# Designing a minibinder for a UVR domain-containing protein

The target is a UVR domain-containing protein from Spirochaetota, possibly a single domain of it. Its site is a largely helical surface mixing aromatic, aliphatic and charged side chains.

Target sequence: MLQNEGIMFYYRYLHLFQVGDYERTIRDTEHNLKICELAEKYCEKDDDPMVILQYRPYILRMNAISKAMISLHKNLKAMAQQILESAINSINEIPEIDSPTFQFEKARSLNYLKAALNQVKEKEEGPVDKLRKELEEAVAEEDYERAAQLRDRINDLTQE

Starting binder, 63 residues: MDKEALRIRQERIEEAAPQAIELLENSSPDDRDEIKKIVSDFFKAEGRLVKALIQQAIDEAES

Structure prediction before any mutation:
Amino acid sequence: MLQNEGIMFYYRYLHLFQVGDYERTIRDTEHNLKICELAEKYCEKDDDPMVILQYRPYILRMNAISKAMISLHKNLKAMAQQILESAINSINEIPEIDSPTFQFEKARSLNYLKAALNQVKEKEEGPVDKLRKELEEAVAEEDYERAAQLRDRINDLTQE
Amino acid sequence: MDKEALRIRQERIEEAAPQAIELLENSSPDDRDEIKKIVSDFFKAEGRLVKALIQQAIDEAES
């Protein structure tokens, strides 16, 4: 019963994140992280709340990516980087649980956050960089009319 | 990438995650190489999605 209510919160914040409601995602994941702390501290192995701990890496990931998205929308890349790095460290510190669910969600969450971190750390693509990628795609598709238009736009932007 | 394409890709990823867990729970040691490839492909697809989401947020902040 208690686990089923926690699972419904997990699906809720997946939906909230998908629609871009990062503030509610943060609120709901922080609530579930508190439940994880209580379960770890006070619950015995056979208690239903111990099942939520298998998802702790997932909950931490969703909390972190939502905070990072808010920071990125404010053009605060350094803050987003710090949030993602801190979450990776926190996930690596979670006590291991011998279950396929925990092992999968831990590996998934680390892969997710590392991919996000790498993207935040890449040099910003400017408008010209985006057009160059579109030009490469147009050439690969043999759409030479679009390629010529894209090359003209690139030349216009770079002649100043 | 437009927001609808990202939404569809995320739905596909979230549908695949419980299937991957079920495979891990039901697999034998003899299936390890096949399961590792399925999980690796899932992680690659999710990584690409996350990078696109991050880049979209960066682009929106600059526009």
């Amino acid at each position: 019963m208690l686990q089923n209510e926690g699972i419904m919160f997990y699906y809720r914040y997946l939906h909230l994140f998908q629609v871009g409601d990062y503030e509610r995602t943060i609120r709901d994941t922080e609530h579930n992280l508190k439940i994880c702390e209580l379960a770890e501290k006070y619950c015995e192995k056979d208690d239903d709340p111990m099942v939520i701990l298998q998802y702790r890496p997932y909950i931490l990931r969703m909390n972190a990516i939502s905070k990072a998205m808010i920071s990125l929308h404010k053009n605060l890349k350094a803050m987003a980087q710090q949030i993602l790095e801190s979450a990776i460290n926190s996930i690596n510190e979670i006590p291991e649980i011998d279950s396929p669910t925990f092992q999968f969600e831990k590996a998934r969450s680390l892969n997710y956050l590392k991919a996000a971190l790498n993207q935040v750390k890449e040099k910003e693509e400017g408008p010209v960089d985006k057009l160059r990628k579109e030009l490469e795609e147009a050439v690969a598709e043999e759409d030479y009319e679009r390629a010529a238009q894209l090359r003209d736009r690139i030349n216009d932007l770079t002649q100043e | 990438m437009d927001k609808e394409a990202l939404r569809i890709r995320q739905e596909r990823i979230e549908e695949a995650a419980p299937q991957a867990i079920e495979l891990l729970e039901n697999s034998s040691p003899d299936d390890r190489d096949e399961i590792k490839k399925i999980v690796s492909d899932f992680f690659k697809a999710e990584g690409r999605l996350v990078k696109a989401l991050i880049q979209q947020a960066i682009d929106e902040a600059e526009s």

The binder's first helix lies against target L14, P100 and F104, while its second runs from F104 past R108, Y112 and A116 to L72 and H73. All structures and outcomes here are computational predictions, not laboratory measurements. Each trial makes replacements in the parent, the best binder so far, and is compared with it.

Trial 1. Replacing Q to R at position 10, I to T at 21 and V to R at 50 is expected to reduce affinity sharply. No reliable complex is predicted. In the parent, binder I21 rests on target F104, and binder V50 on target Y112 and A116. Arginine may be too large for the latter spot, but the replacements cannot be separated.

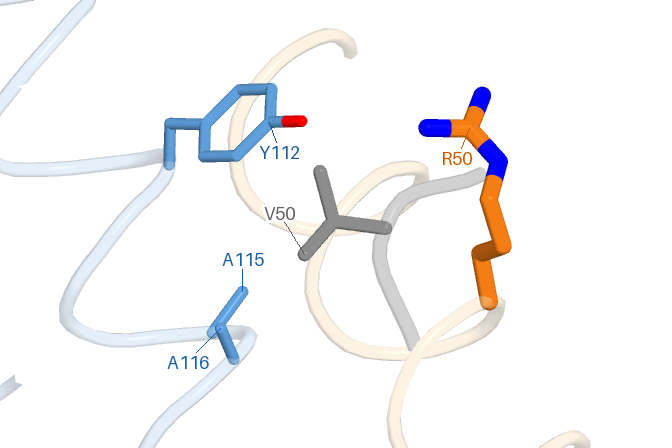
V to R at position 50 on the parent's pose, near target Y112, A115 and A116, with the old side chain gray, the new orange and target residues blue. Here and below, any dashes link polar atoms that lie close in one sampled model; the text goes by what most predictions agree on, which may be fewer bonds.

Trial 2. With V to F at position 39, A to T at 57 and A to Q at 61, affinity is expected to fall. The phenylalanine packs against target F104, the threonine keeps alanine's partners, and the glutamine hydrogen-bonds to the backbone of target H73 but leaves N75. Meanwhile binder L24 loses target F104, and binder E60 its hydrogen bond to target H73. These losses may outweigh the gains.

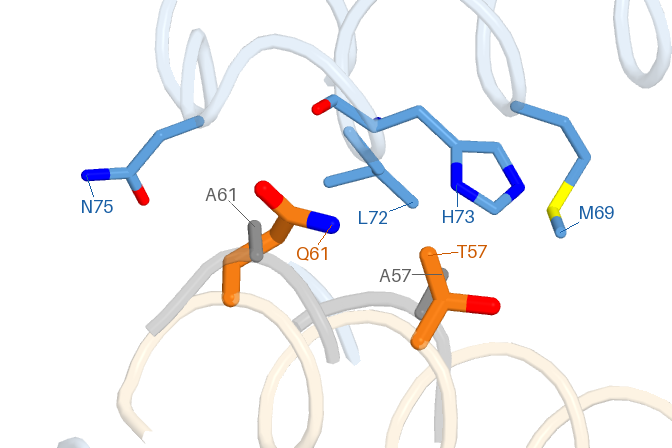
A to T at position 57 and A to Q at 61, with target M69, L72, H73 and N75.

Trial 3. Together, I to K at position 54, D to S at 59 and E to H at 62 are expected to reduce affinity greatly. The binder has no dependable placement. Its I54 had nestled among target L72, A116, Q119 and V120, so a charge in this mostly nonpolar patch is a plausible cause.

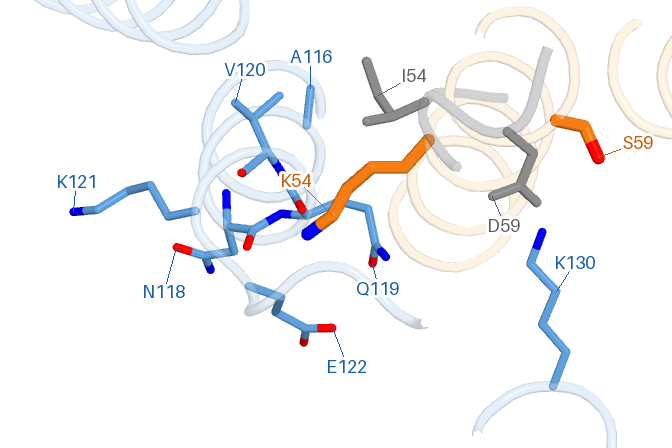
I to K at position 54 and D to S at 59 on the parent's pose, near target A116, Q119 and V120.

Trial 4. V to A at position 50 is expected to enhance affinity. Alanine still touches target Y112 and A116, while binder E14 gains a hydrogen bond to target Y58 and a salt bridge to R61. The smaller side chain may let the binder settle more snugly. This variant becomes the parent.

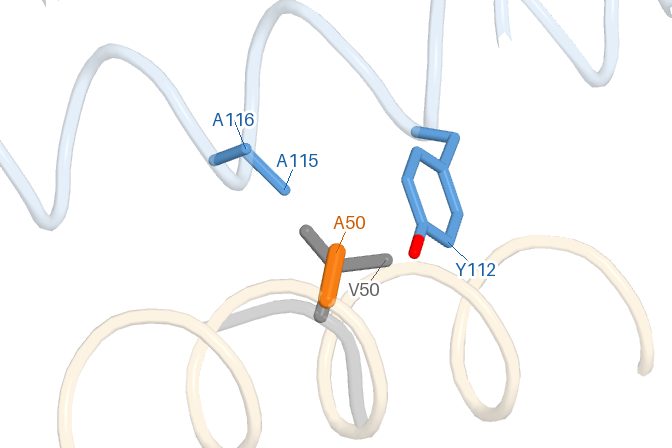
V to A at position 50, with target Y112, A115 and A116.

Trial 5. F to E at position 42 is expected to reduce affinity severely. The ring had lain against target F104 and R108, and the variant yields no trustworthy pose. Despite the nearby arginine, a carboxylate probably suits this nonpolar packing poorly.

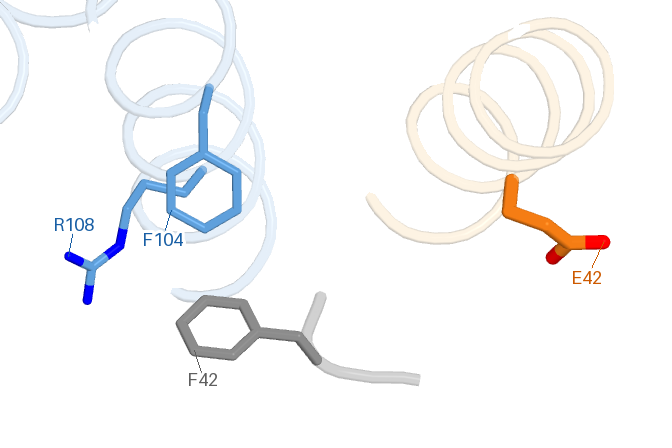
F to E at position 42 on the parent's pose, beside target F104 and R108.

Trial 6. The combination of R to I at position 7, F to L at 43 and I to V at 54 is expected to enhance affinity. Position 7 keeps its backbone hydrogen bond to target Q18. Leucine gives up target F104 and A107 but holds R108 and N111, and valine retains isoleucine's partners. Binder V39 now reaches target F104, and binder L53 target M69. No single replacement can be credited, and all three carry forward.

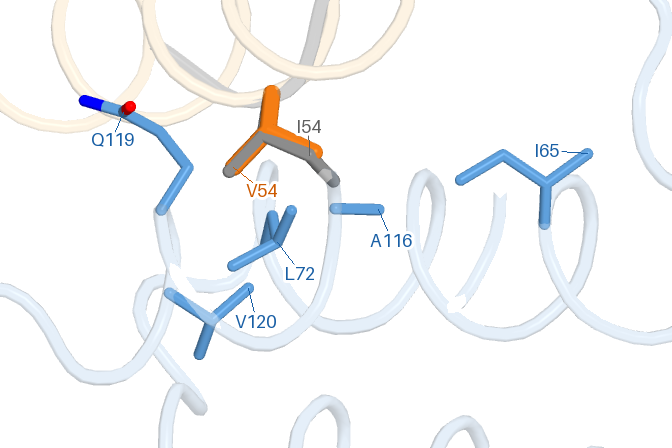
I to V at position 54, with target L72, A116, Q119 and V120.

Trial 7. After E to Q at position 22, E to G at 60 and E to D at 62, affinity is expected to drop. Positions 22 and 62 had only grazed the target, but binder E60 had a hydrogen bond to target H73, which disappears. That loss, or glycine loosening the helix, could be responsible.

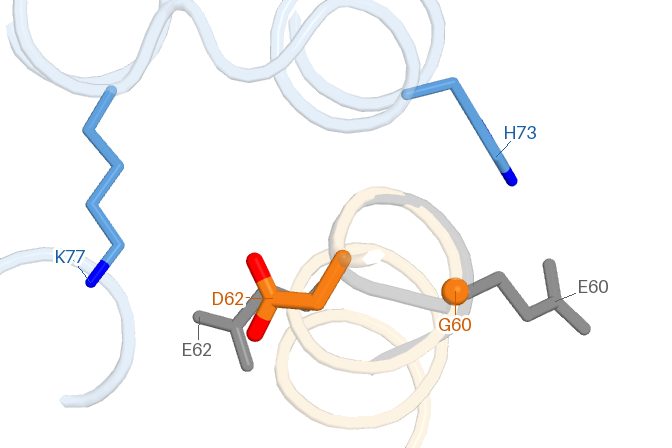
E to G at position 60 and E to D at 62, with target H73 and K77.

Trial 8. E to H at position 14, L to F at 43 and E to W at 46 are expected to reduce affinity drastically. No credible pose emerges. Both binder glutamates had formed salt bridges with target R61 and R108. Phenylalanine at 43 was accommodated earlier, so losing the acids is the likelier explanation.

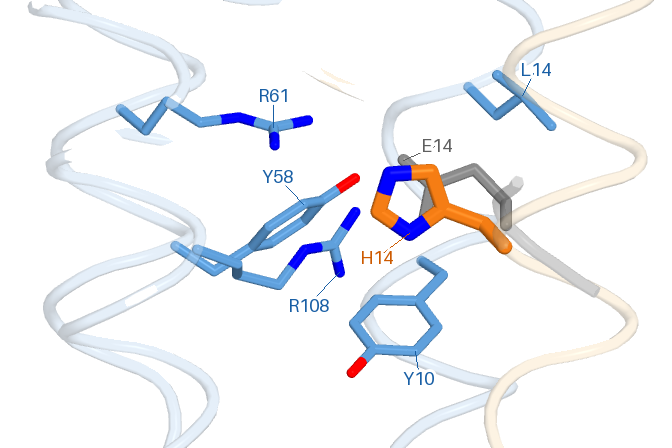
E to H at position 14 on the parent's pose, near target Y58, R61 and R108.

Trial 9. Pairing E to K at position 25 with L to Q at 53 is expected to enhance affinity. Lysine stays against target P100 but lacks glutamate's hydrogen bond to T101. Glutamine trades packing on target F17 and M69 for a hydrogen bond to Y112, whose hydroxyl suits an amide partner. Binder A50 also regains target A116, lost in trial 6. Either replacement could be responsible, and both enter the parent.

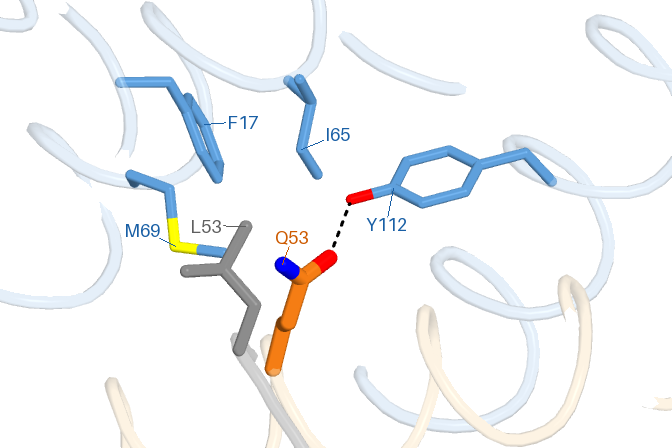
L to Q at position 53, with target F17, M69 and Y112.

Trial 10. V to I at position 54 is expected to leave affinity about the same. Both residues pack against target L72, A116, Q119 and V120, suggesting that the valine contributed little to the gain in trial 6. The parent keeps valine.

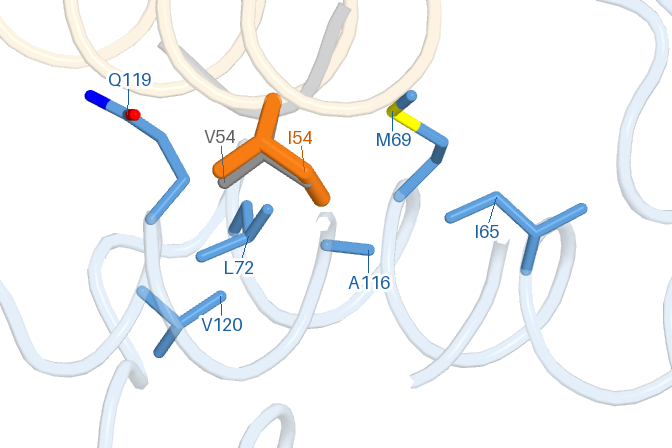
V to I at position 54, with target L72, A116, Q119 and V120.

Trial 11. For R to L at position 9, E to K at 11 and E to K at 46, the expectation is greatly reduced affinity. The complex cannot be modelled with confidence. Positions 9 and 11 had little or no target contact, whereas lysine at 46 replaces salt bridges to target R61 and R108 with likely repulsion.

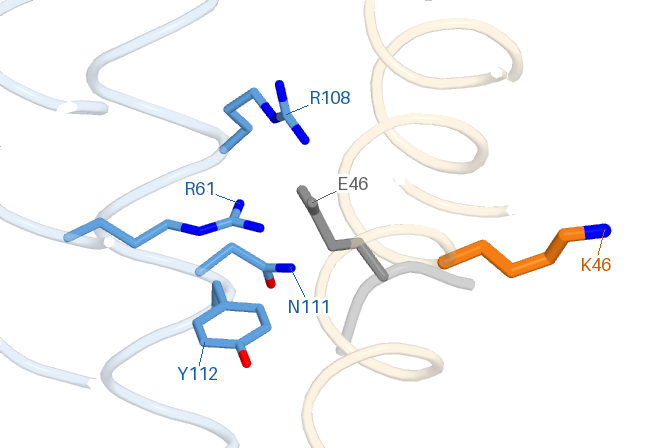
E to K at position 46 on the parent's pose, near target R61, R108 and Y112.

Trial 12. I to T at position 7 with A to L at 61 is expected to reduce affinity substantially. Position 7 loses its packing and backbone hydrogen bond with target Q18, position 61 leaves target H73, and binder V54 parts from target L72. Both ends of the interface seem to loosen, though either replacement could be the trigger.

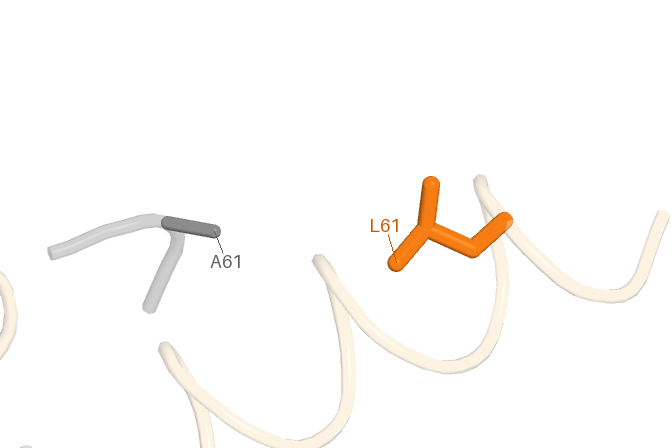
A to L at position 61, with the parent laid onto the new pose and no target residue close enough to draw.

Trial 13. Making I to S at position 7 and L to I at 24 is expected to reduce affinity markedly. The binder adopts a different pose, with position 7 off target Q18 and position 24 off target F104. As in trial 12, a small polar residue at 7 may be a poor substitute for a longer side chain, but it is never tested alone.

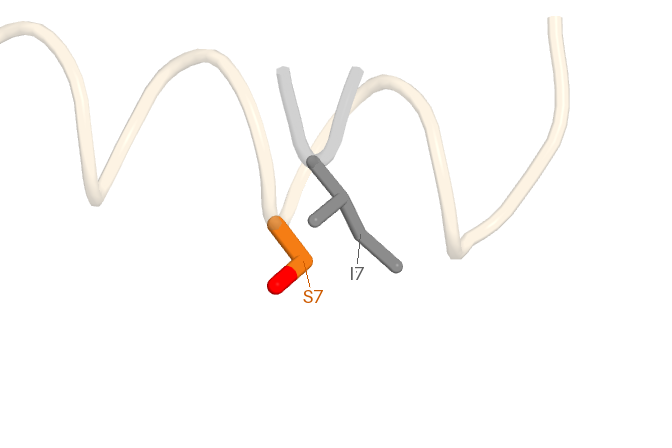
I to S at position 7, with the parent laid onto the new pose and no target residue close enough to draw.

Trial 14. Q to K at position 10 is expected to reduce affinity steeply. Lysine keeps glutamine's contact with target L14 and adds F17, but brings a positive charge close to target R61. Repulsion probably outweighs the extra packing.

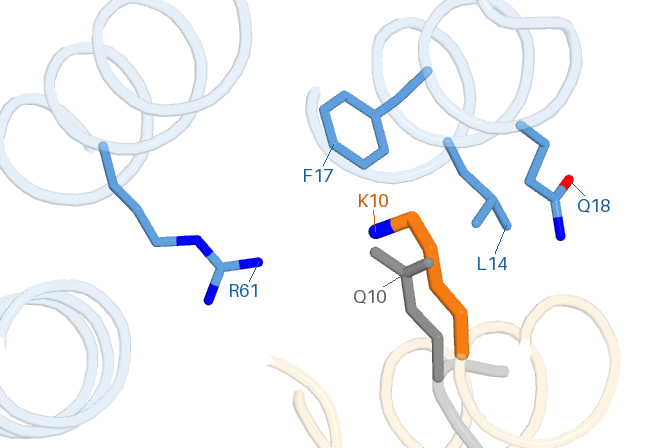
Q to K at position 10, with target L14, F17 and R61.

Trial 15. With K to R at position 51, affinity is expected to be essentially unchanged. Arginine still lies against target A115 and Q119, adding a hydrogen bond to Q119 and a salt bridge to E122. It also approaches target K133, which may cancel the benefit. The parent keeps lysine.

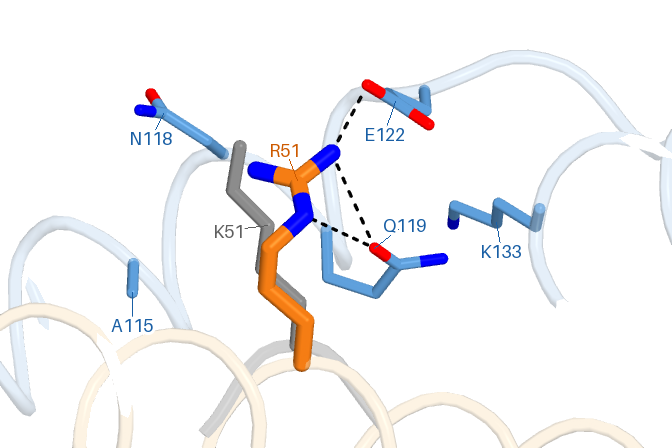
K to R at position 51, with target Q119, E122 and K133.

Trial 16. F to I at position 42 is expected to make little difference to affinity. Isoleucine only brushes target F104 and no longer reaches R108. The ring therefore seems dispensable, and the result of trial 5 probably reflects the introduced charge. Phenylalanine stays.

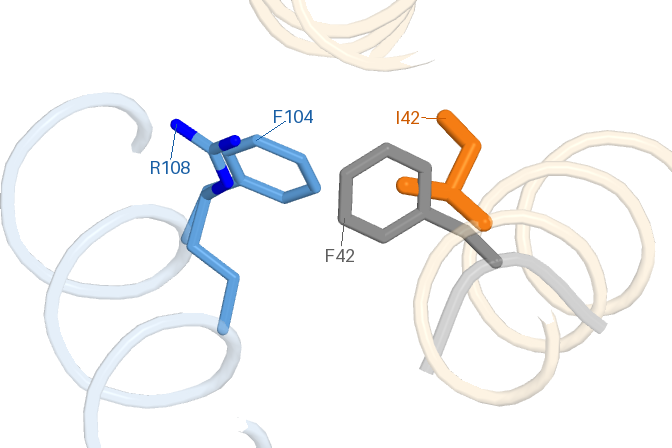
F to I at position 42, with target F104 and R108.

Trial 17. F to V at position 42, K to R at 51 and Q to I at 53 are expected to reduce affinity. Valine scarcely meets target F104, and arginine again reaches Q119 and E122. Isoleucine exchanges the hydrogen bond to target Y112 for packing on F17 and M69. Binder E14 loses target Y58, and binder I7 its hydrogen bond to target Q18. Given trials 15 and 16, position 53 is the leading suspect, although valine at 42 is untested alone.

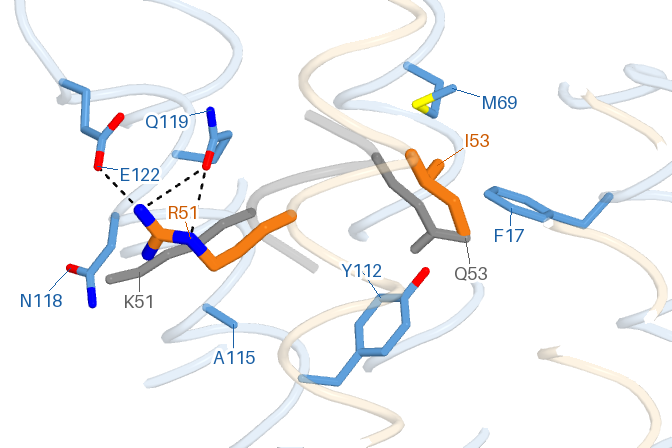
K to R at position 51 and Q to I at 53, with target F17, M69, Y112, Q119 and E122.

Trial 18. Combining Q to M at position 10, L to R at 43 and E to D at 46 is expected to reduce affinity heavily. No convincing complex forms in the prediction. Arginine at 43 would put like charge where leucine packed against target R108, and aspartate may be too short to bridge to target R61 and R108. The methionine's role is unresolved.

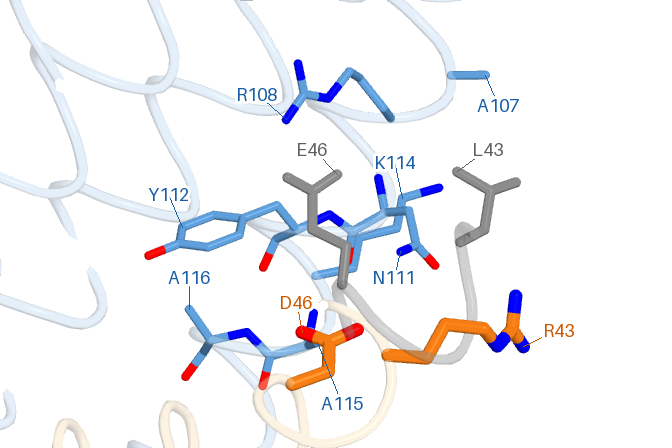
L to R at position 43 and E to D at 46 on the parent's pose, near target R108, N111 and Y112.

The best design is the variant from trial 9, combining the replacements of trials 4, 6 and 9. Its interface is confidently modelled, and its predicted affinity is far above that of the starting binder.

Final sequence: MDKEALIIRQERIEEAAPQAIELLKNSSPDDRDEIKKIVSDFLKAEGRLAKAQVQQAIDEAES

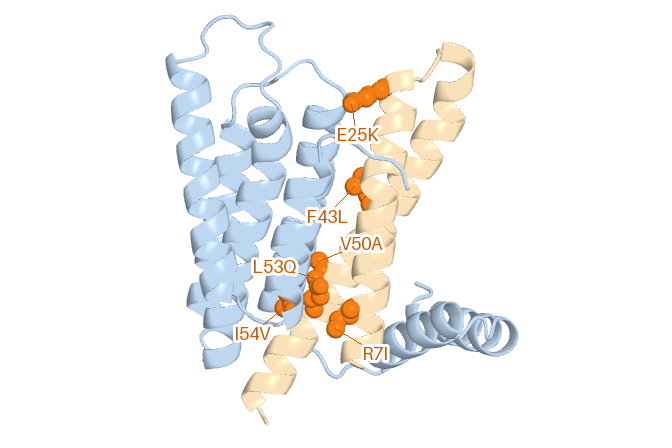
The final complex, with the target pale blue, the binder pale orange and side chains that differ from the start as orange spheres.

The predictions favor glutamates at binder positions 14 and 46, facing target R61 and R108. They disfavor positive charge nearby, most clearly at binder position 10 and probably at 43 and 46.

Nonpolar packing carries much of the rest. Target F104 is covered by binder A17, A20, I21, L24 and F42, where isoleucine can replace the phenylalanine but glutamate is disfavored. Binder L43 packs against target R108 and N111. Alanine is preferred to valine at binder position 50, against target Y112 and A116, while either valine or isoleucine at 54 suits the patch around target L72 and V120. Charges at 50 and 54 look best avoided.

With less certainty, because these positions changed only alongside others, the predictions favor binder Q53 and E60 as hydrogen-bond partners for target Y112 and H73, isoleucine over a small polar residue at binder position 7, and alanines at 57 and 61.